# Fitting a minibinder to a spore coat protein U domain

An aspartate sits one residue from the end of our target, a spore coat protein U (SCPU) domain-containing protein from Pseudomonadota. It puts a negative charge on a site rich in glycine and threonine. Every structure and binding effect described here comes from computation, with no measurement behind it.

The target: MKTRNHVQRSFKFALASALALGGLVIGADSQAAQATGTFAVGGTVAAACTIEGTPLAFGETINALGGNVDATSVLTATCTNGSPYTIGLNAGATPGATVTTRQMTHSNGTARLNYTLSTIASGGVNWDDIGGTTVAGDTGNGAGQLFTVYGRIPSGQTSAIAGVYSDTITATIDF

The starting minibinder, 80 residues long: SEEQLDALEAEFLERIDKIVEKKPESAQRQYQRHWEKIGDDDEKLVEFFSNKALIAIFVGEEGAAIFKEYMAKKAAIEAQ

Folding the sequences together gives this model.
Amino acid sequence: MKTRNHVQRSFKFALASALALGGLVIGADSQAAQATGTFAVGGTVAAACTIEGTPLAFGETINALGGNVDATSVLTATCTNGSPYTIGLNAGATPGATVTTRQMTHSNGTARLNYTLSTIASGGVNWDDIGGTTVAGDTGNGAGQLFTVYGRIPSGQTSAIAGVYSDTITATIDF
Amino acid sequence: SEEQLDALEAEFLERIDKIVEKKPESAQRQYQRHWEKIGDDDEKLVEFFSNKALIAIFVGEEGAAIFKEYMAKKAAIEAQ
Repeated sequence: MKTRNHVQRSFKFALASALALGGLVIGADSQAAQATGTFAVGGTVAAACTIEGTPLAFGETINALGGNVDATSVLTATCTNGSPYTIGLNAGATPGATVTTRQMTHSNGTARLNYTLSTIASGGVNWDDIGGTTVAGDTGNGAGQLFTVYGRIPSGQTSAIAGVYSDTITATIDF
Repeated sequence: SEEQLDALEAEFLERIDKIVEKKPESAQRQYQRHWEKIGDDDEKLVEFFSNKALIAIFVGEEGAAIFKEYMAKKAAIEAQ
């Protein structure tokens, strides 16, 4: 620590008195005592997230007598930097389905076709709903973060009838 | 014995809770929801600690190490 007085200052205050001979040189030695104060400035940034996804399409020519049929879609999560989040997928819109028994509904309203949604690979770890142990997640970085949804129609559904099957999945992001 | 397993689990939970309480409030809230769904289900507990995303968000490498230690001690007690 500096404990000595080597701060050499020349003191040269001259208030230009009324006897100053013209020439406005007032600014040359203008000096005022300085005081400082502070005031708080603050605000809060709230965490925010969006979640969007592309359709998952298994195709138009599914052979229910064939092997597994796999397809993918992509979810994009955009969350405030530093905000932790998880992404759950619900059981879909088919009545009676659960996250482990997801079904698409035939256009006739009654026939069903089983399918799965997975976090890592088709036929792999089931993508559970919010609060489940097998959900996806990350920490936000202010940019879009991509999550692949791995879909599978399992083989062996020999009672499936021909036609169009569909379901609607709600993705929920918890932040 | 069941008394030994209960004491081991209580120690494990206390250590994990100390990690989680240092996380942002939103992470603590989310963790509570996961914990409620796990309940007494050992398979779901293992699934939680096998999910790299959940580990990174809620408990980190420290929590993963604590879980590994817990599982080893549990196995040793169950082998008696």

The binder's helix 2 faces that aspartate, D174, and the target loop around G131. Helix 3 meets target T133, while helix 4 reaches the target's strands at T86, G137 and D138. Each variant makes replacements in the incumbent, the best binder design so far, and is compared with it.

## 1. E47Q

Problem: E47, in helix 3, hydrogen-bonds to target T133 and rests against T133 and T134. Does E47Q weaken binding?

Solution: No, predicted binding is stronger, and this becomes the incumbent. Q47 keeps the same contacts in a shifted pose. A neutral amide may suit these uncharged threonines better than a carboxylate.

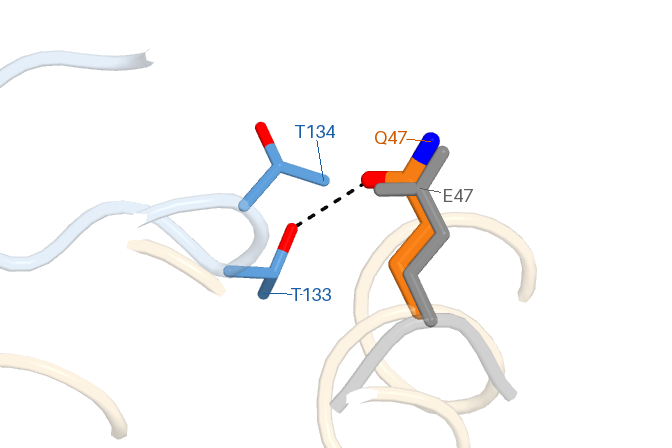
E47Q beside target T133 and T134, with the old side chain gray, the new one orange and target residues blue. Only one of the repeated predictions is pictured each time, with dashes for its possible hydrogen bonds; the description keeps to bonds found in a majority of the models.

## 2. E36D

Problem: E36, in helix 2, has no steady target contact. Does E36D make a better binder?

Solution: No, the two are predicted to be on par, so E36 stays. The shorter acid finds no partner either.

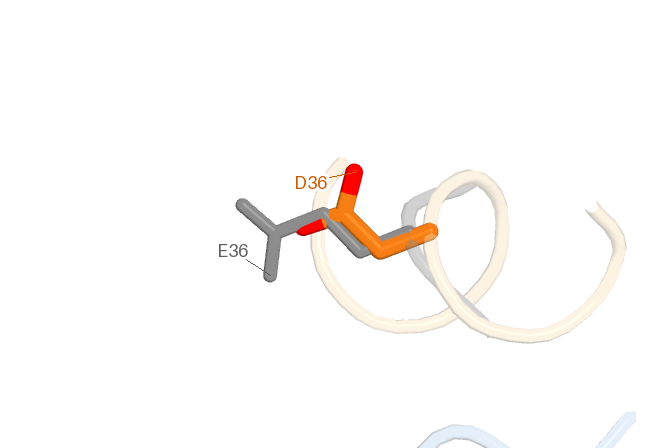
E36D, with no target residue near enough to draw.

## 3. P24S/R33K/Q47S

Problem: Loop residue P24 has no lasting contact. R33, in helix 2, lies against target I130 and G131 and forms a salt bridge with D174, while Q47 engages target T133 and T134. Suppose we introduce P24S/R33K/Q47S. Does binding drop?

Solution: No, it is predicted to rise, and all three carry forward. S24 grazes target P84, K33 retains G131 and the salt bridge, and S47 keeps only the T133 hydrogen bond. Binder Q30 gains a hydrogen bond to target T86. Smaller side chains may let the binder settle better, though no single replacement can take credit.

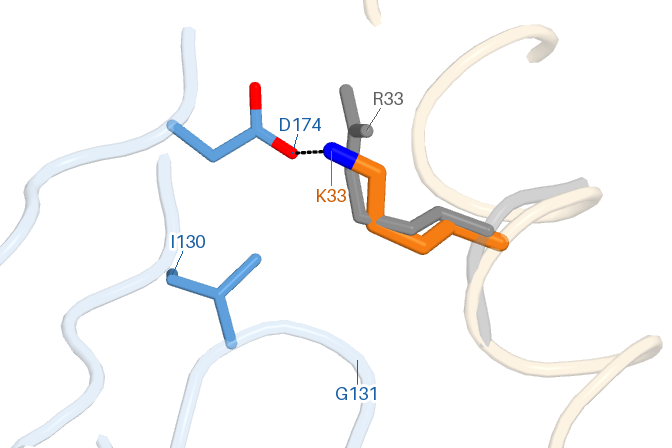
R33K with target I130, G131 and D174.

## 4. E14A

Problem: E14, in helix 1, makes no regular contact with the target. Which way does affinity move with E14A?

Solution: Predicted affinity stays put, as does the incumbent. Alanine is equally uninvolved.

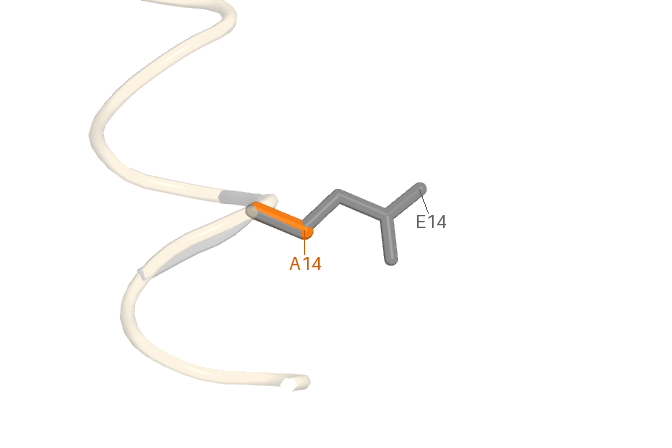
E14A, with the old binder laid onto the new pose and no target residue nearby.

## 5. R29M

Problem: R29, in helix 2, forms a salt bridge with target D174 and hydrogen-bonds to the F175 backbone. How does R29M change affinity?

Solution: It is predicted to lower it sharply, and no reliable pose emerges. Methionine has neither arginine's charge nor its hydrogen-bond donors, which likely explains the loss.

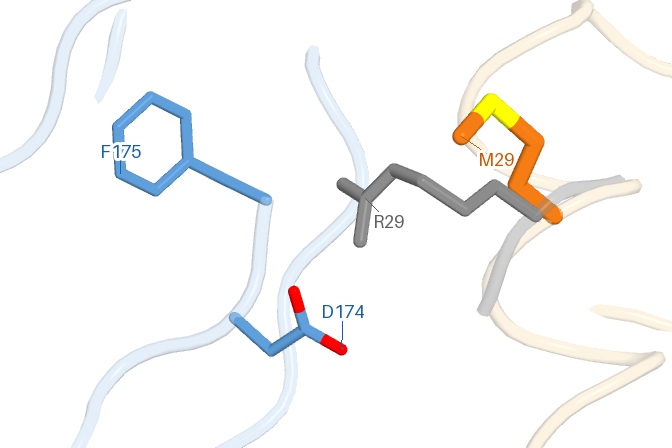
R29M with target D174 and F175.

## 6. R29H/K37N/I57W

Problem: R29 holds target D174 and F175. K37, also in helix 2, hydrogen-bonds to the target's I130 backbone and touches G131. I57, in helix 4, covers target G137 and D138. Does R29H/K37N/I57W gain or lose affinity?

Solution: It loses heavily in the prediction, and its placement is uncertain. Losing arginine may be enough, but the shorter asparagine and bulky tryptophan could contribute.

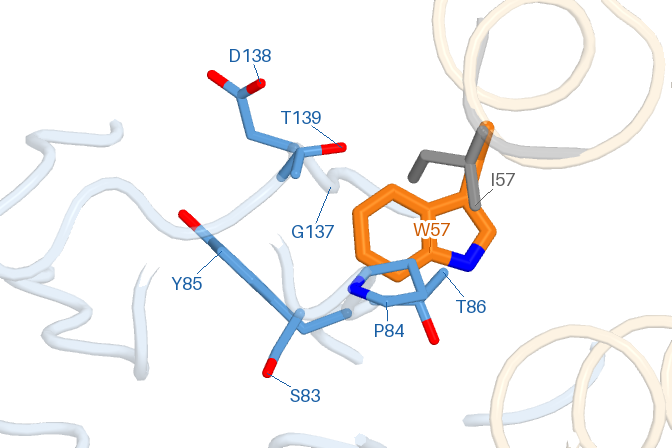
I57W laid onto the earlier pose, with target residues including T86, G137 and D138.

## 7. R29Y

Problem: R29Y puts an aromatic ring where arginine meets target D174 and F175. Does this variant bind more poorly?

Solution: Yes, predicted binding is far poorer, with no dependable pose. Tyrosine can donate a hydrogen bond, but that apparently cannot replace a charge pair.

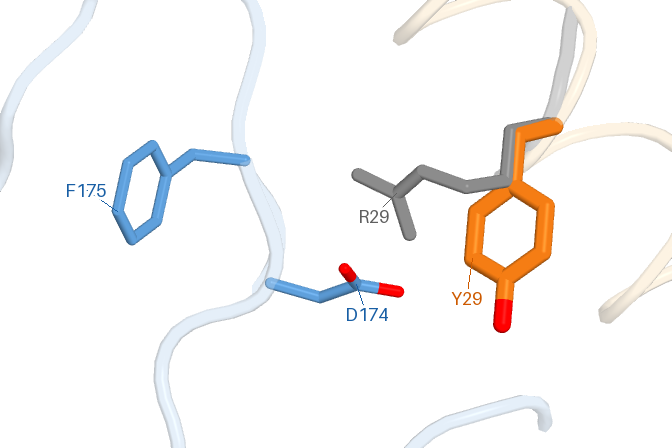
R29Y laid onto the earlier pose, beside target D174 and F175.

## 8. Q30H

Problem: Q30, in helix 2, hydrogen-bonds to target T86 and the P84 backbone, and leans on D174. Is Q30H an improvement?

Solution: No, it is modelled as a much poorer binder and cannot be placed with confidence. A rigid ring probably cannot reproduce the reach and bonding geometry of glutamine's amide.

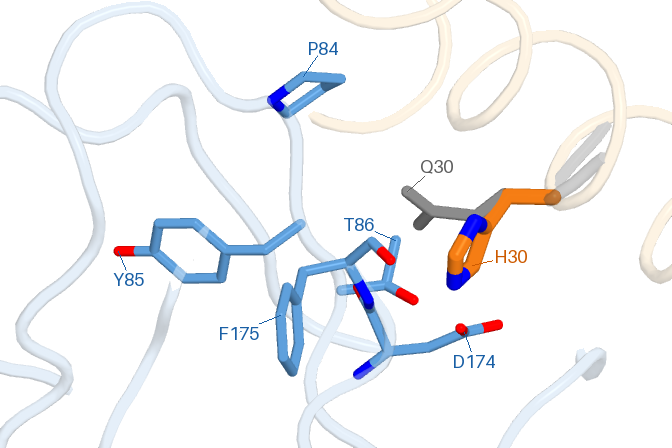
Q30H laid onto the earlier pose, with target P84, Y85, T86, D174 and F175.

## 9. H34F/F48Y/F58Y

Problem: H34, in helix 2, hydrogen-bonds to the target backbone at G131 and G132. F48 in helix 3 touches target T133, and F58 in helix 4 touches T86. With H34F/F48Y/F58Y, does binding drop?

Solution: Yes, it is predicted to drop steeply, leaving no trustworthy pose. All three side chains grow, so crowding is plausible, but their effects cannot be separated.

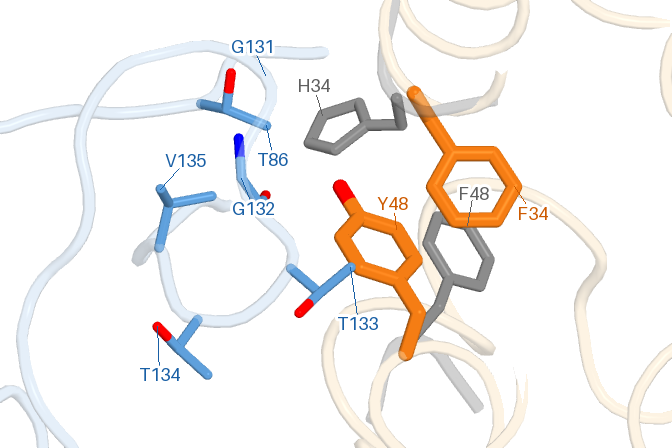
H34F and F48Y laid onto the earlier pose, with target T86 and G131 through V135.

## 10. H34V

Problem: H34 rests on target G131 as well as bonding to that loop's backbone. Which direction does H34V take affinity?

Solution: Upward, by prediction, giving a new incumbent. V34 gives up the hydrogen bonds but stays against G131, and binder Q30 gains a hydrogen bond to the target's T86 backbone. A compact side chain may seat helix 2 better against the glycines.

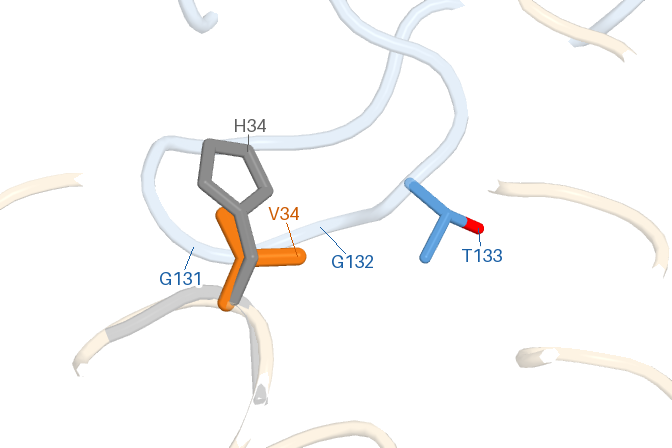
H34V with target G131, G132 and T133, the old binder laid onto the new pose.

## 11. I57T

Problem: I57 lies across target G137 and D138. What does I57T do to affinity?

Solution: Computed affinity falls a long way, and the pose is unresolved. Glycine leaves the strand's backbone exposed, and the smaller, polar threonine probably covers it less well.

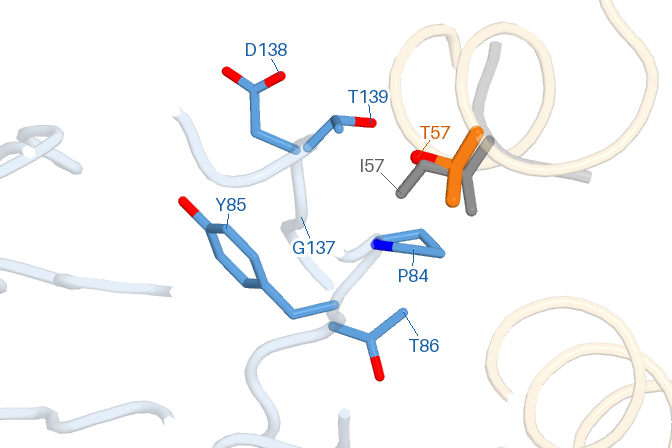
I57T with target P84 through T86 and G137 through T139.

## 12. Y31M/K44I/N51K

Problem: Y31 in helix 2 has no steady contact, and K44 in helix 3 just brushes target T133. Loop residue N51 hydrogen-bonds to the target backbone at T133 and V135. Is Y31M/K44I/N51K a gain or a loss?

Solution: A large predicted loss, without a convincing pose. N51K is a reasonable suspect, since lysine cannot both donate and accept hydrogen bonds as an amide does, but it is not tested alone.

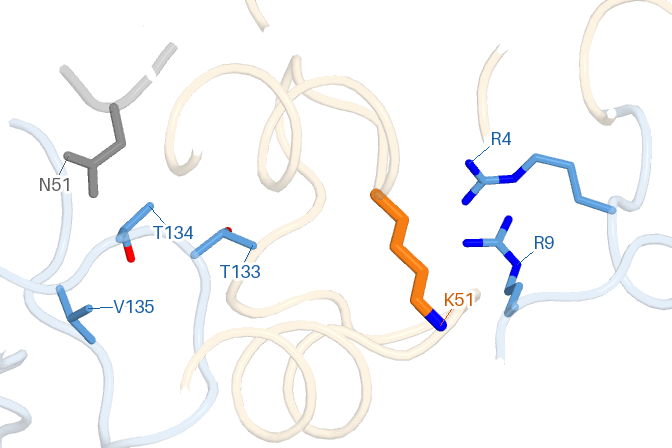
N51K laid onto the earlier pose, with target R4, R9, T133, T134 and V135.

## 13. E2W

Problem: E2, at the start of helix 1, has no stable target partner. Does E2W hurt binding?

Solution: No, predicted binding is comparable, and E2 stays. Even tryptophan picks up no lasting contact here.

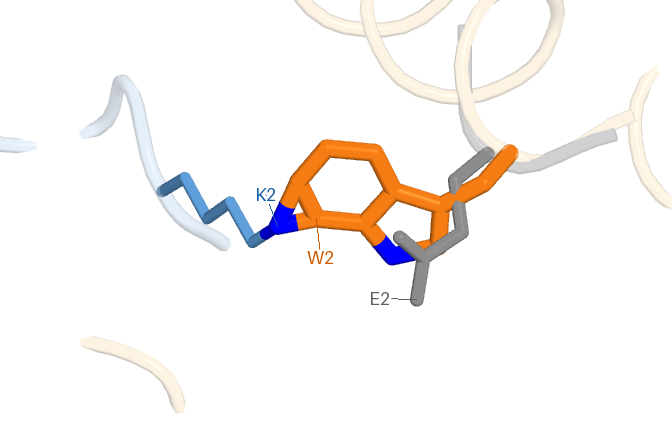
E2W near target K2, the old binder laid onto the new pose.

## 14. A27Y

Problem: A27, in helix 2, lightly touches target P84. Does A27Y beat the incumbent?

Solution: No, it is predicted to bind far more weakly and finds no clear pose. There is probably too little room beside P84 for a ring.

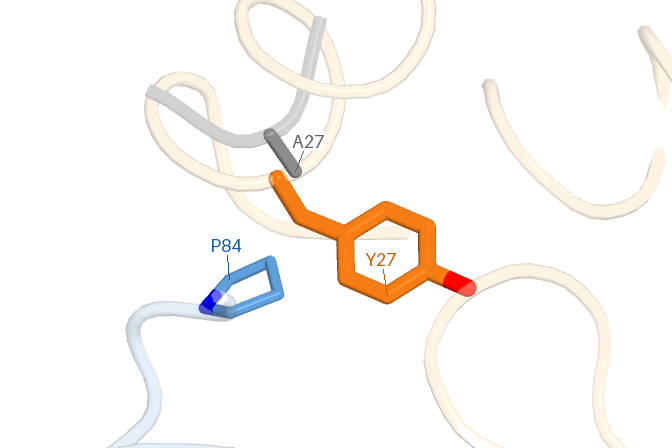
A27Y with target P84.

## 15. R29I

Problem: Suppose R29I puts a branched hydrocarbon in place of the arginine holding target D174 and F175. Does binding fall?

Solution: Yes, the predicted fall is large. I29 has no steady contact, the pose shifts, and binder Q30 loses its hydrogen bonds to target T86. Arginine therefore seems to help position its neighbor too.

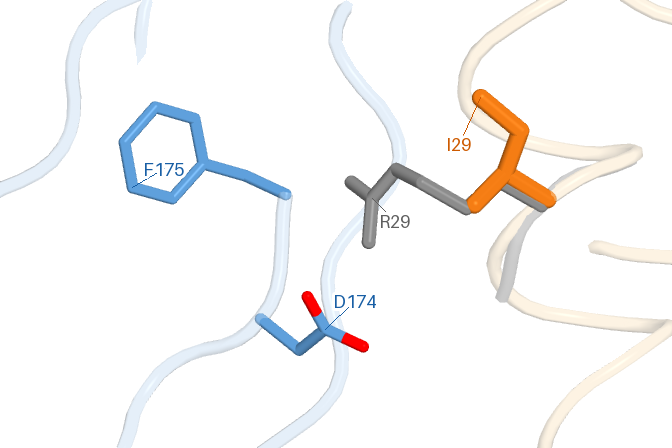
R29I with target D174 and F175.

## 16. L5I/D17E/A27F

Problem: L5 and D17, in helix 1, lack steady contacts, while A27 skims target P84. Where does affinity go with L5I/D17E/A27F?

Solution: Far downward in the prediction, with no reliable placement. The resemblance to A27Y suggests crowding by phenylalanine, although the other replacements are not cleared.

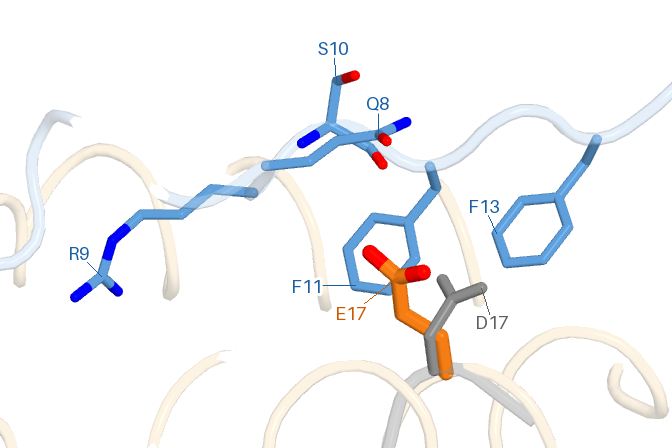
D17E laid onto the earlier pose, with target Q8, R9, S10, F11 and F13.

## 17. L54M

Problem: L54, in helix 4, sits against target T133. How does L54M affect affinity?

Solution: It is expected to change little, so L54 stays. The pose shifts and methionine reaches target V135 as well as T133, but the added contact brings no evident benefit.

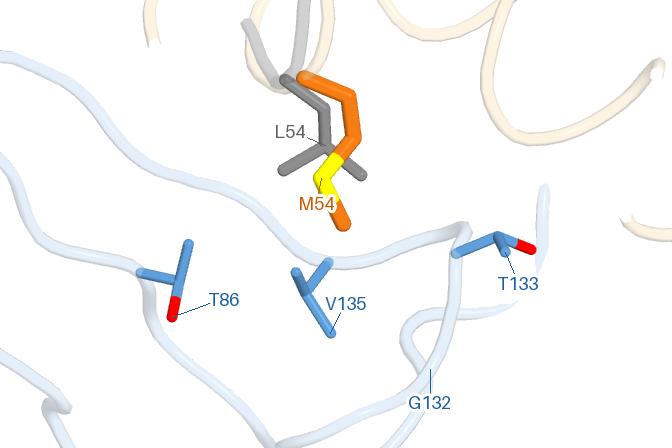
L54M with target T86, G132, T133 and V135.

## 18. Y31F

Problem: Y31 has no consistent target contact. Does Y31F, which removes its hydroxyl, gain or lose affinity?

Solution: Neither, by prediction, and the incumbent remains. The pose shifts, but F31 also stays unengaged, suggesting the hydroxyl matters little.

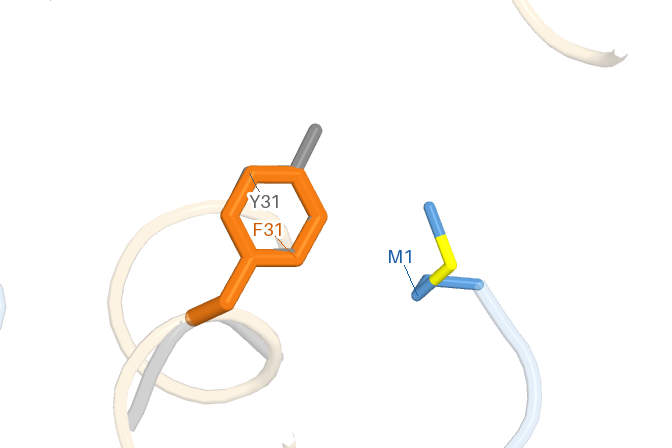
Y31F near target M1, the old binder laid onto the new pose.

## What this target asks of a binder

The best design carries P24S/R33K/H34V/E47S relative to the start. It is predicted to bind far better, with a confidently modelled interface.

Its sequence: SEEQLDALEAEFLERIDKIVEKKSESAQRQYQKVWEKIGDDDEKLVSFFSNKALIAIFVGEEGAAIFKEYMAKKAAIEAQ

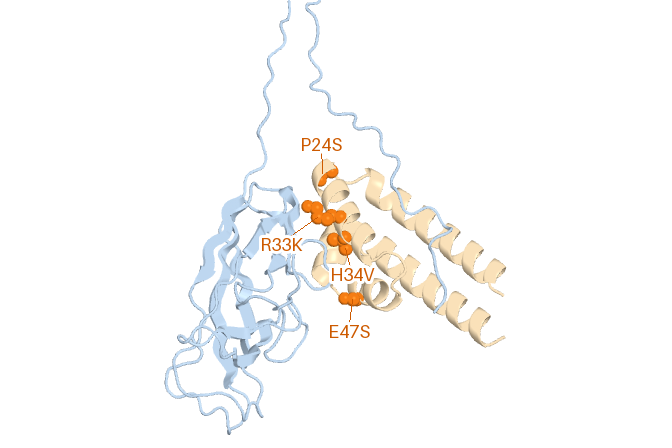
The final complex, with the target pale blue, the binder pale orange and side chains that differ from the start as orange spheres.

In this complex, target R4 also forms salt bridges with binder E9 and D42, hydrogen-bonds to the binder's G39 backbone and touches L45. None of those binder residues has been replaced, so their contribution is untested.

The predictions favor positive charge at target D174, supplied by binder R29 and K33, alongside a glutamine at 30 that bonds to target P84 and T86. Against the target's glycine and threonine loop, they favor a compact valine at binder position 34 and a neutral hydrogen-bonding residue at 47. Hydrophobic binder side chains complete the surface: I57 over target G137, and leucine or methionine at 54. Binder N51, F48 and F58 look worth keeping, though they are tested only in combinations.

The predictions argue against uncharged replacements at binder position 29, histidine at 30, threonine at 57 and aromatic bulk at 27.